The target is L-rhamnose mutarotase, or possibly one domain of it: METPQTGYQVKTYNVPVKRYCQTLDLRDSPELIAEYRKRHSQAEVWPEILAGIHEVGILEMEIYILGTRLFMIVEAPVDFDWDTAMARLNTLPRQQEWEEYMSILQQAAPGMSSAEKWRPMERMFHLYNT

The starting design is a 94-residue minibinder: RDDRDRDDEDRDREYFVRFFLEMIEILEEMVEKFLKKVKNEKIKEELLELIAELKKYKYKFENEKYKDEDFSEYFEELEEIIKEFAKLKREFEQ

The predicted pose of the binder on its target:
């Protein structure tokens, strides 16, 4: 069986936008992977997590999965400061609980925060030399 | 009520028990690892209480007494333990 290539429509914004790309591995357990997917579903994601993401000025967050490997895209205004926003996000309701819950499911170095577990990725190719 | 045959319900229970035990074991490891870093006696005592709670749930699910209980209340208990652990880590870092 072959799966057709899927394209996802993206939002556009009235401000200049920049993109952060990060990767993380899940623990290699079918039950934990299924739980990770469930916690990111519309029905089961914690509303406080979504509210916090919007509160700190993030415009878009997408997470892609292949096997145990995750790829996250975060879009934000070009004047967005990642470190300031993540520090503020960590103070918002249920964010630290979510971080600990996700740590159960994620294959990351013990004792690291969510920001430390997601690894920044280098853009190795850009179609336009801007 | 009368949704599915009993084989489906038994499979769902077995899946939940395996999943919940896996979560508990990993969380216990996370708490134990953090405990090694802590010198504050009050925080250590509270971490030990969390470990004791996790061991209690592990015993309960391995006991085979578990039958037609509402699994949602166990998720609530797990969430409370996670909430307390997050609070203690925050206090340690302050």

The site combines two helical stretches of the target, around Glu31 to Glu35 and Gln96 to Leu105, with loop residues such as Arg27, Ser29 and Pro110. Several glutamates surround a nonpolar patch formed by Leu32, Tyr101 and Ile104. The binder's first helix runs from Glu31 across this patch to Pro110, while its third lies along Gln96, Glu97 and Glu100. Every structure and binding outcome here comes from prediction, not measurement. Each candidate is compared with the parent, meaning the best design so far.

R90L seems not to matter for predicted binding. On the third helix, leucine rests against the target's Gln96 as arginine did, so the charge appears dispensable. The binder's Lys33 loses touch with Pro110, and the parent stays.

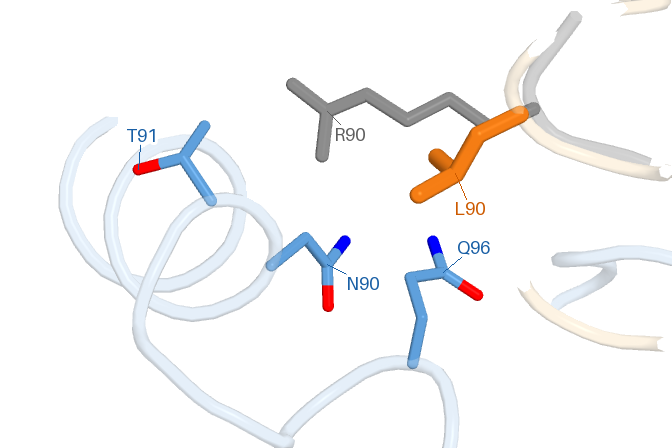
R90L beside target Asn90, Thr91 and Gln96, with the old side chain gray, the new one orange and target residues blue. Dashes in these pictures mark polar contacts in a single prediction; the text goes by what most predictions agree on, which may be fewer bonds.

My guess from the model is that F19Y weakens binding. Phe19, on the first helix, lies across the target's Glu31, Leu32 and Glu35, whereas tyrosine keeps only Glu31. The added hydroxyl may be hard to accommodate there, so phenylalanine stays.

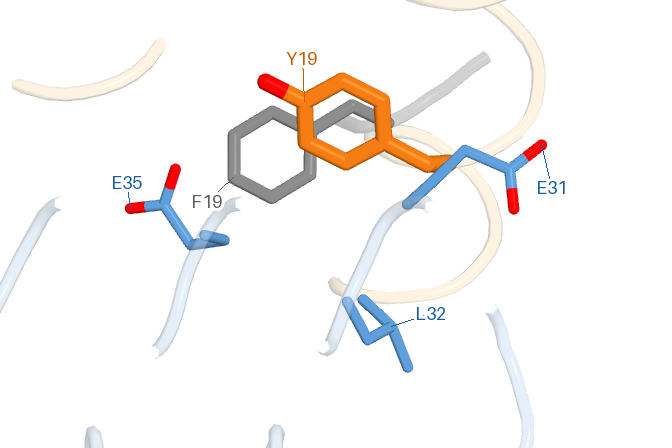
F19Y with target Glu31, Leu32 and Glu35.

For K33Y, the predicted effect on binding is favorable. Lysine, farther along the first helix, touches only the target's Pro110, while tyrosine covers both Pro110 and Gly111. A flat ring probably suits this proline and its exposed neighboring backbone better than a flexible charged chain does. The binder's Ala86 also picks up Glu97, and this candidate becomes the parent.

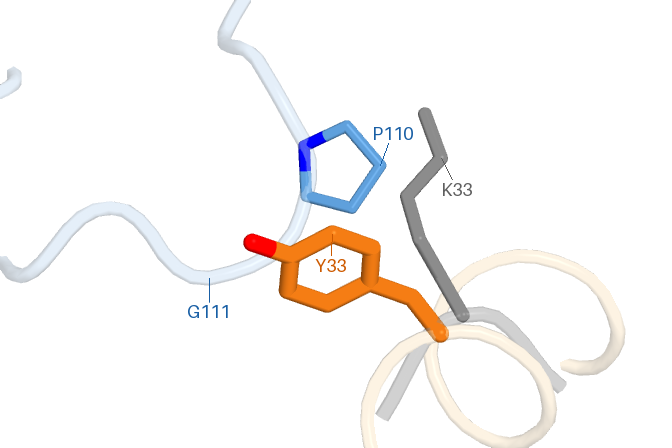
K33Y with target Pro110 and Gly111.

M30R seems to help binding in the model. Methionine sits against the target's Ser103 and Ile104. Arginine instead forms a salt bridge with Glu100, hydrogen-bonds to the backbone of Pro110 and leans on that residue. I infer that a long, positive side chain makes better use of this polar rim. The binder's Met23 also gains Leu32, and the edit is carried forward.

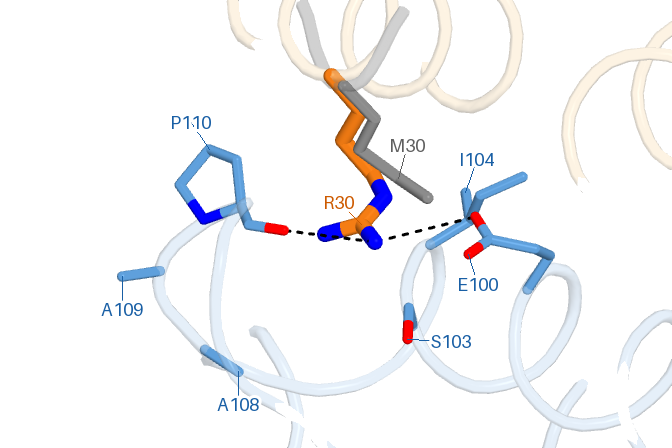
M30R with target Glu100, Ser103, Ile104 and Ala108 to Pro110.

I expect M23Q to weaken binding greatly. Met23 sits in the middle of the interface against the target's Leu32, Tyr101 and Ile104, and with glutamine the binder can no longer be placed reliably. The side chains are similar in length, so the likely cost is burying a polar amide in a greasy patch. Methionine stays.

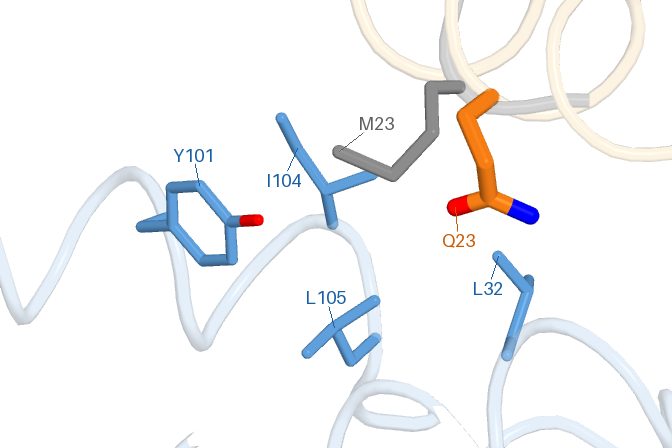
M23Q, laid onto the parent's pose, with target Leu32, Tyr101, Ile104 and Leu105.

The computed effect of Y15F on binding is negligible. Either ring lies against the target's Glu31, suggesting that the hydroxyl adds little at this end of the first helix. The parent keeps tyrosine.

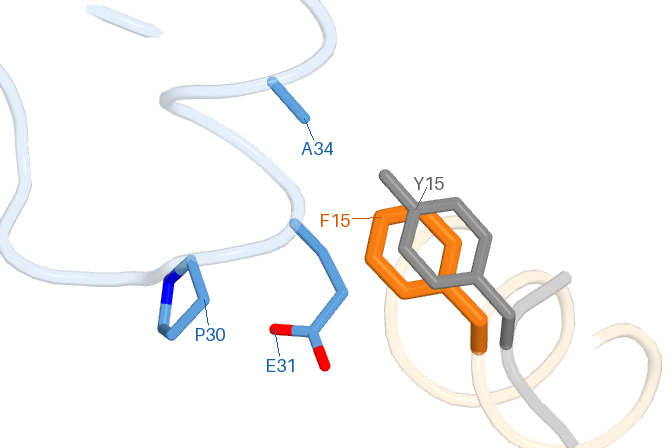
Y15F with target Pro30, Glu31 and Ala34.

A86V appears to make no difference to predicted binding. Alanine, on the third helix, only grazes the target's Gln96, Glu97 and Glu100, and valine meets all three properly, while the binder's Arg30 slips off Pro110. Extra nonpolar contact with such polar residues may be worth little, and the edit is not kept.

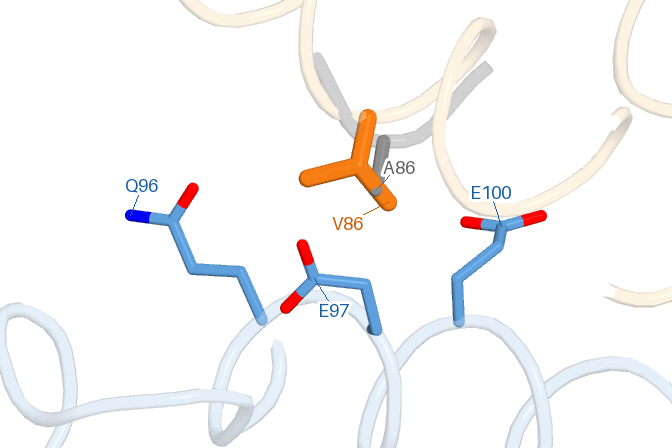
A86V with target Gln96, Glu97 and Glu100.

My reading of the prediction is that F19L+E46G+F75H strengthens binding. Leu19 retains the phenylalanine's contacts with the target's Glu31, Leu32 and Glu35. Position 46, on the second helix, has no lasting target contact as either residue. On the third helix, Phe75 rests against Tyr101, and histidine replaces that contact with a hydrogen bond. Elsewhere, the binder's Ala86 gains Gln96 and Met23 loses Leu32. The new hydrogen bond is a plausible contributor, but the three edits cannot be separated. All pass into the new parent.

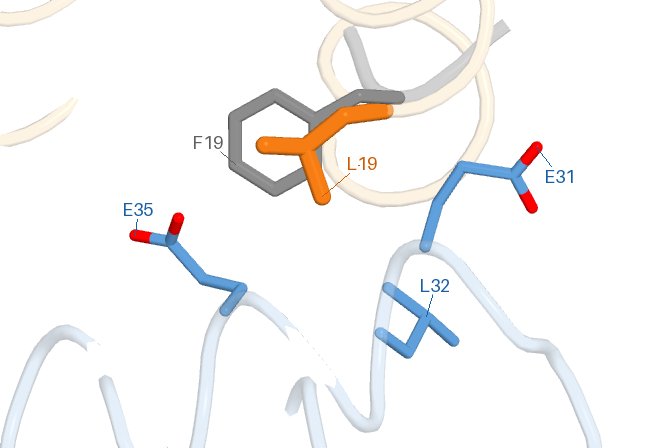
F19L with target Glu31, Leu32 and Glu35.

For E22Q, the modelled effect on binding is essentially nil. Glu22, on the first helix, hydrogen-bonds to the target's Ser29 and touches Leu32, but lies near the like-charged Glu31. Glutamine keeps both contacts and turns that apparent repulsion into a hydrogen bond, while the binder's Leu19 loses Leu32. The tidier chemistry brings no net gain, so glutamate stays.

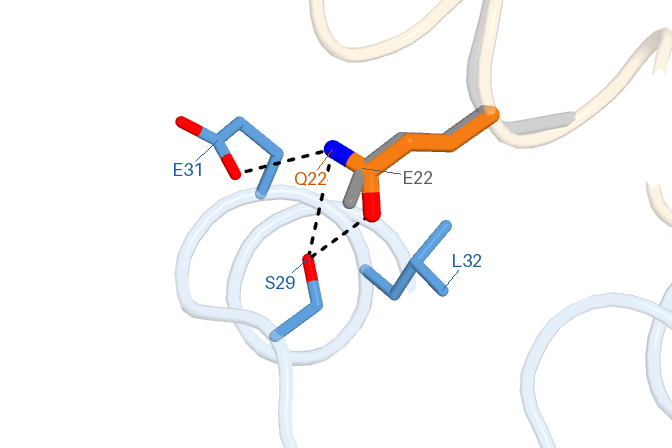
E22Q with target Ser29, Glu31 and Leu32.

Y15F, applied to this newer parent, seems not to affect predicted binding. Phenylalanine adds the target's Ala34 to the existing Glu31 contact. The binder's Arg30 gains a hydrogen bond to the Ala108 backbone, and Ala86 loses Gln96. Again the hydroxyl looks optional, and the parent is unchanged.

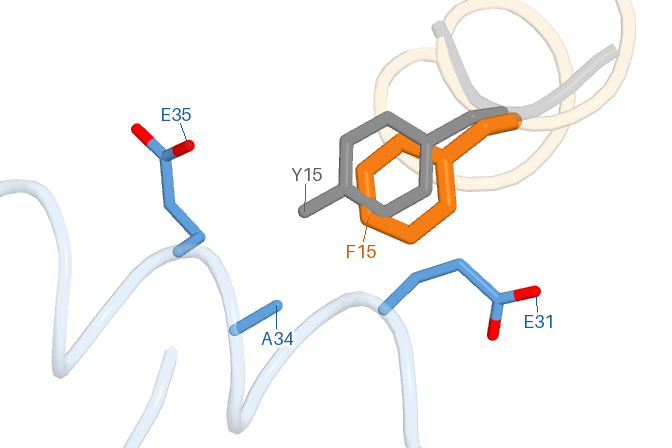
Y15F with target Glu31, Ala34 and Glu35.

I would expect A86V to leave this parent's binding unchanged. Alanine now touches the target's Gln96, and valine extends to Glu97 and Glu100. This time nothing is lost elsewhere, which strengthens the inference that more bulk here buys little. Alanine is retained.

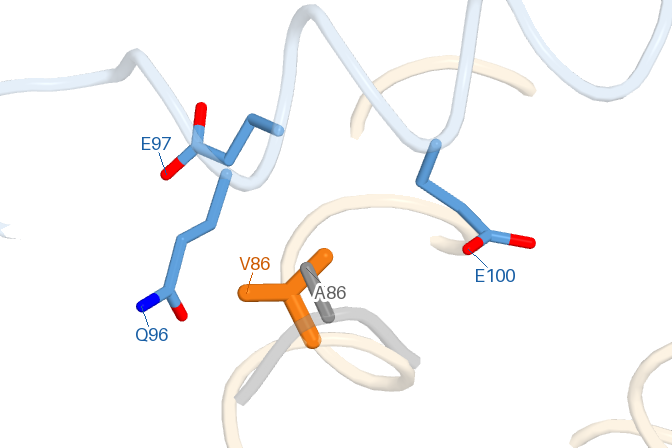
A86V with target Gln96, Glu97 and Glu100.

The predicted effect of L27F+Y33A+F85I on binding is strongly unfavorable. Phe27 still meets the target's Ile104 and Ile85 still meets Glu100, but Ala33 gives up the tyrosine's hold on Pro110 and Gly111. The wider interface shifts too. On the first helix, Arg18, Leu19 and Met23 lose their packing against Glu31, Leu32 and Tyr101, respectively. On the third, Leu78 gains Tyr101, Ile82 gains Glu97, and Glu79 forms a salt bridge with Arg94. Losing the ring at 33 is a reasonable suspect given K33Y, though the other two edits may share the blame. None is kept.

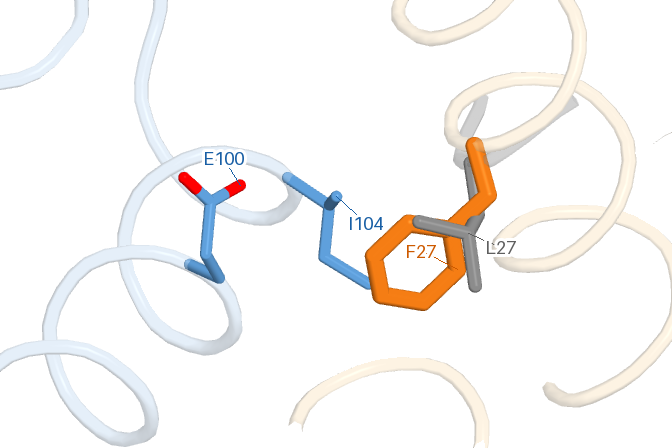
L27F with target Glu100 and Ile104.

D7K looks immaterial to modelled binding. Neither aspartate nor lysine, near the start of the first helix, makes a persistent contact with the target. The charge reversal is presumably too far from the acidic site to count, and the parent stands.

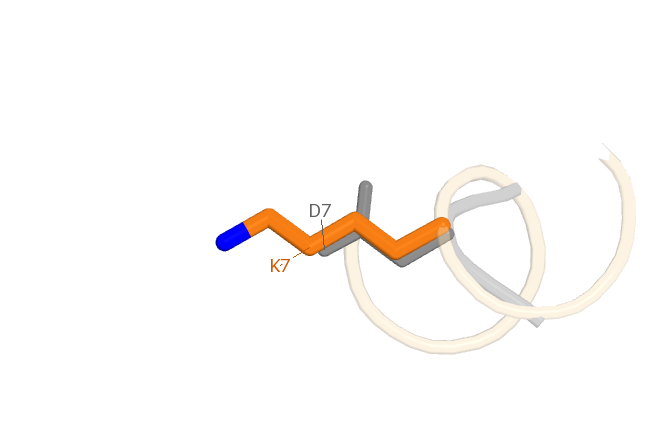
D7K, with no target residue close enough to be drawn.

My guess from the prediction is that L27A leaves binding about where it is. Leucine lies against the target's Ile104, which alanine hardly reaches. The binder's Met23, Ile26 and Ile82 also cover Ile104 in the parent, which may make this contact expendable. Leucine stays.

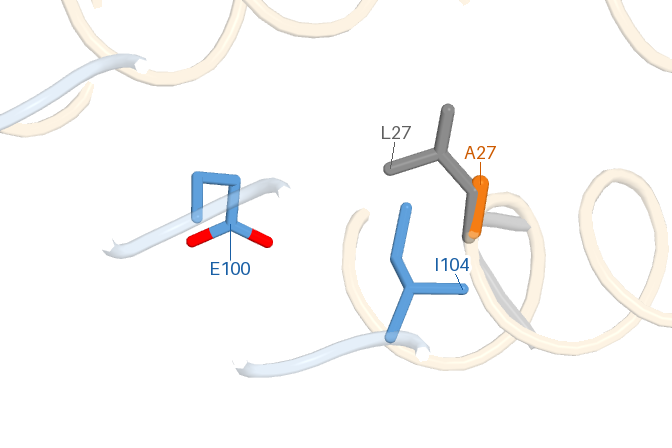
L27A with target Glu100 and Ile104.

L19M has no appreciable effect on computed binding. Of leucine's three target partners, methionine keeps Glu35 and drops Glu31 and Leu32. Meanwhile the binder's Tyr15 gains a hydrogen bond to the Glu35 backbone and Met23 reaches Leu105, perhaps in compensation. The parent is retained.

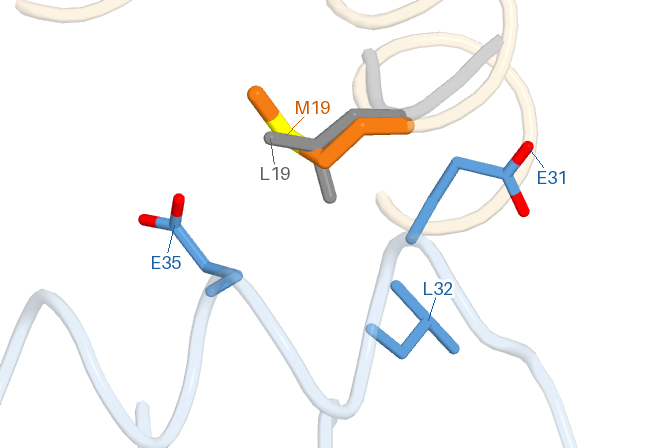
L19M with target Glu31, Leu32 and Glu35.

L19Y seems to hurt binding in the model. Tyrosine keeps the target's Glu31 and Glu35 but loses Leu32, and the binder's His75 loses its hydrogen bond to Tyr101, although Met23 gains Leu105. Methionine gives up Leu32 without penalty, so that loss alone is no explanation. Since tyrosine also fares worse than phenylalanine, I suspect its rigid, hydroxyl-tipped ring fits poorly here. Leucine stays.

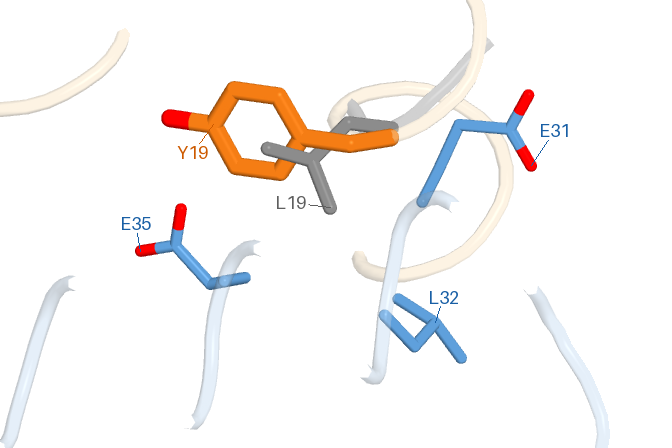
L19Y with target Glu31, Leu32 and Glu35.

I expect E22H to leave binding much the same. Histidine trades the hydrogen bond to the target's Ser29 for one to Glu31, removes the like-charge pairing and still touches Leu32. As with glutamine, the exact polar partner seems unimportant, and the parent is unchanged.

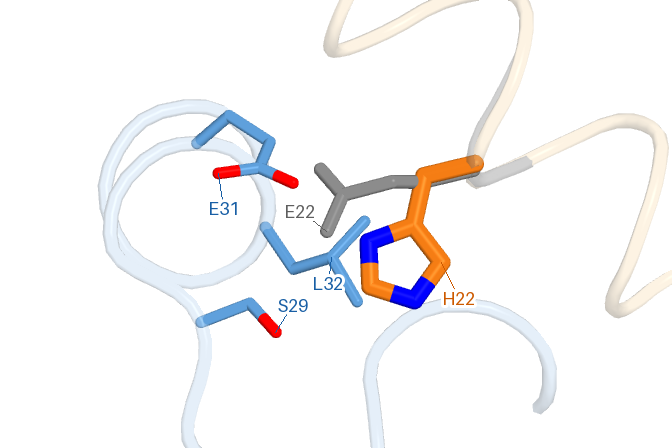
E22H with target Ser29, Glu31 and Leu32.

The best design overall carries F19L+M30R+K33Y+E46G+F75H. It is predicted to bind far better than the start, with a confidently modelled interface: RDDRDRDDEDRDREYFVRLFLEMIEILEERVEYFLKKVKNEKIKEGLLELIAELKKYKYKFENEKYKDEDFSEYHEELEEIIKEFAKLKREFEQ

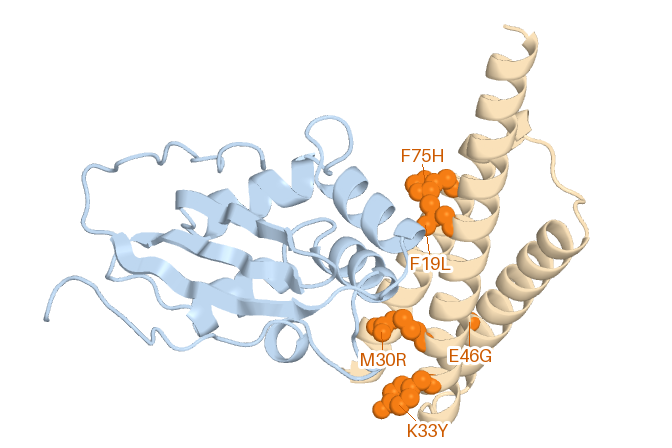
The whole final complex, with the target pale blue, the binder pale orange and side chains that differ from the start as orange spheres.

For this target, the predictions favor a nonpolar center with well-matched edges. Binder position 23 needs a hydrophobic side chain such as methionine against the target's Tyr101 and Ile104, with Ile26 and Ile82 alongside. Position 33 prefers a ring over Pro110 and Gly111. Position 30 prefers arginine, whose salt bridge to Glu100 persists in the final model despite the target's nearby Arg27, though its Pro110 contacts do not. Position 19 suits a nonpolar residue such as leucine or methionine. His75 hydrogen-bonding to Tyr101 belongs to the favored design, as do the salt bridges from Arg18 to Glu31 and Lys89 to Glu100, but none is tested alone.

The predictions argue against a polar amide at 23, tyrosine at 19, and removing the ring at 33 while also altering 27 and 85. The single edits tried at 7, 15, 22, 27, 86 and 90 change little, even when they add contacts or relieve an apparent repulsion.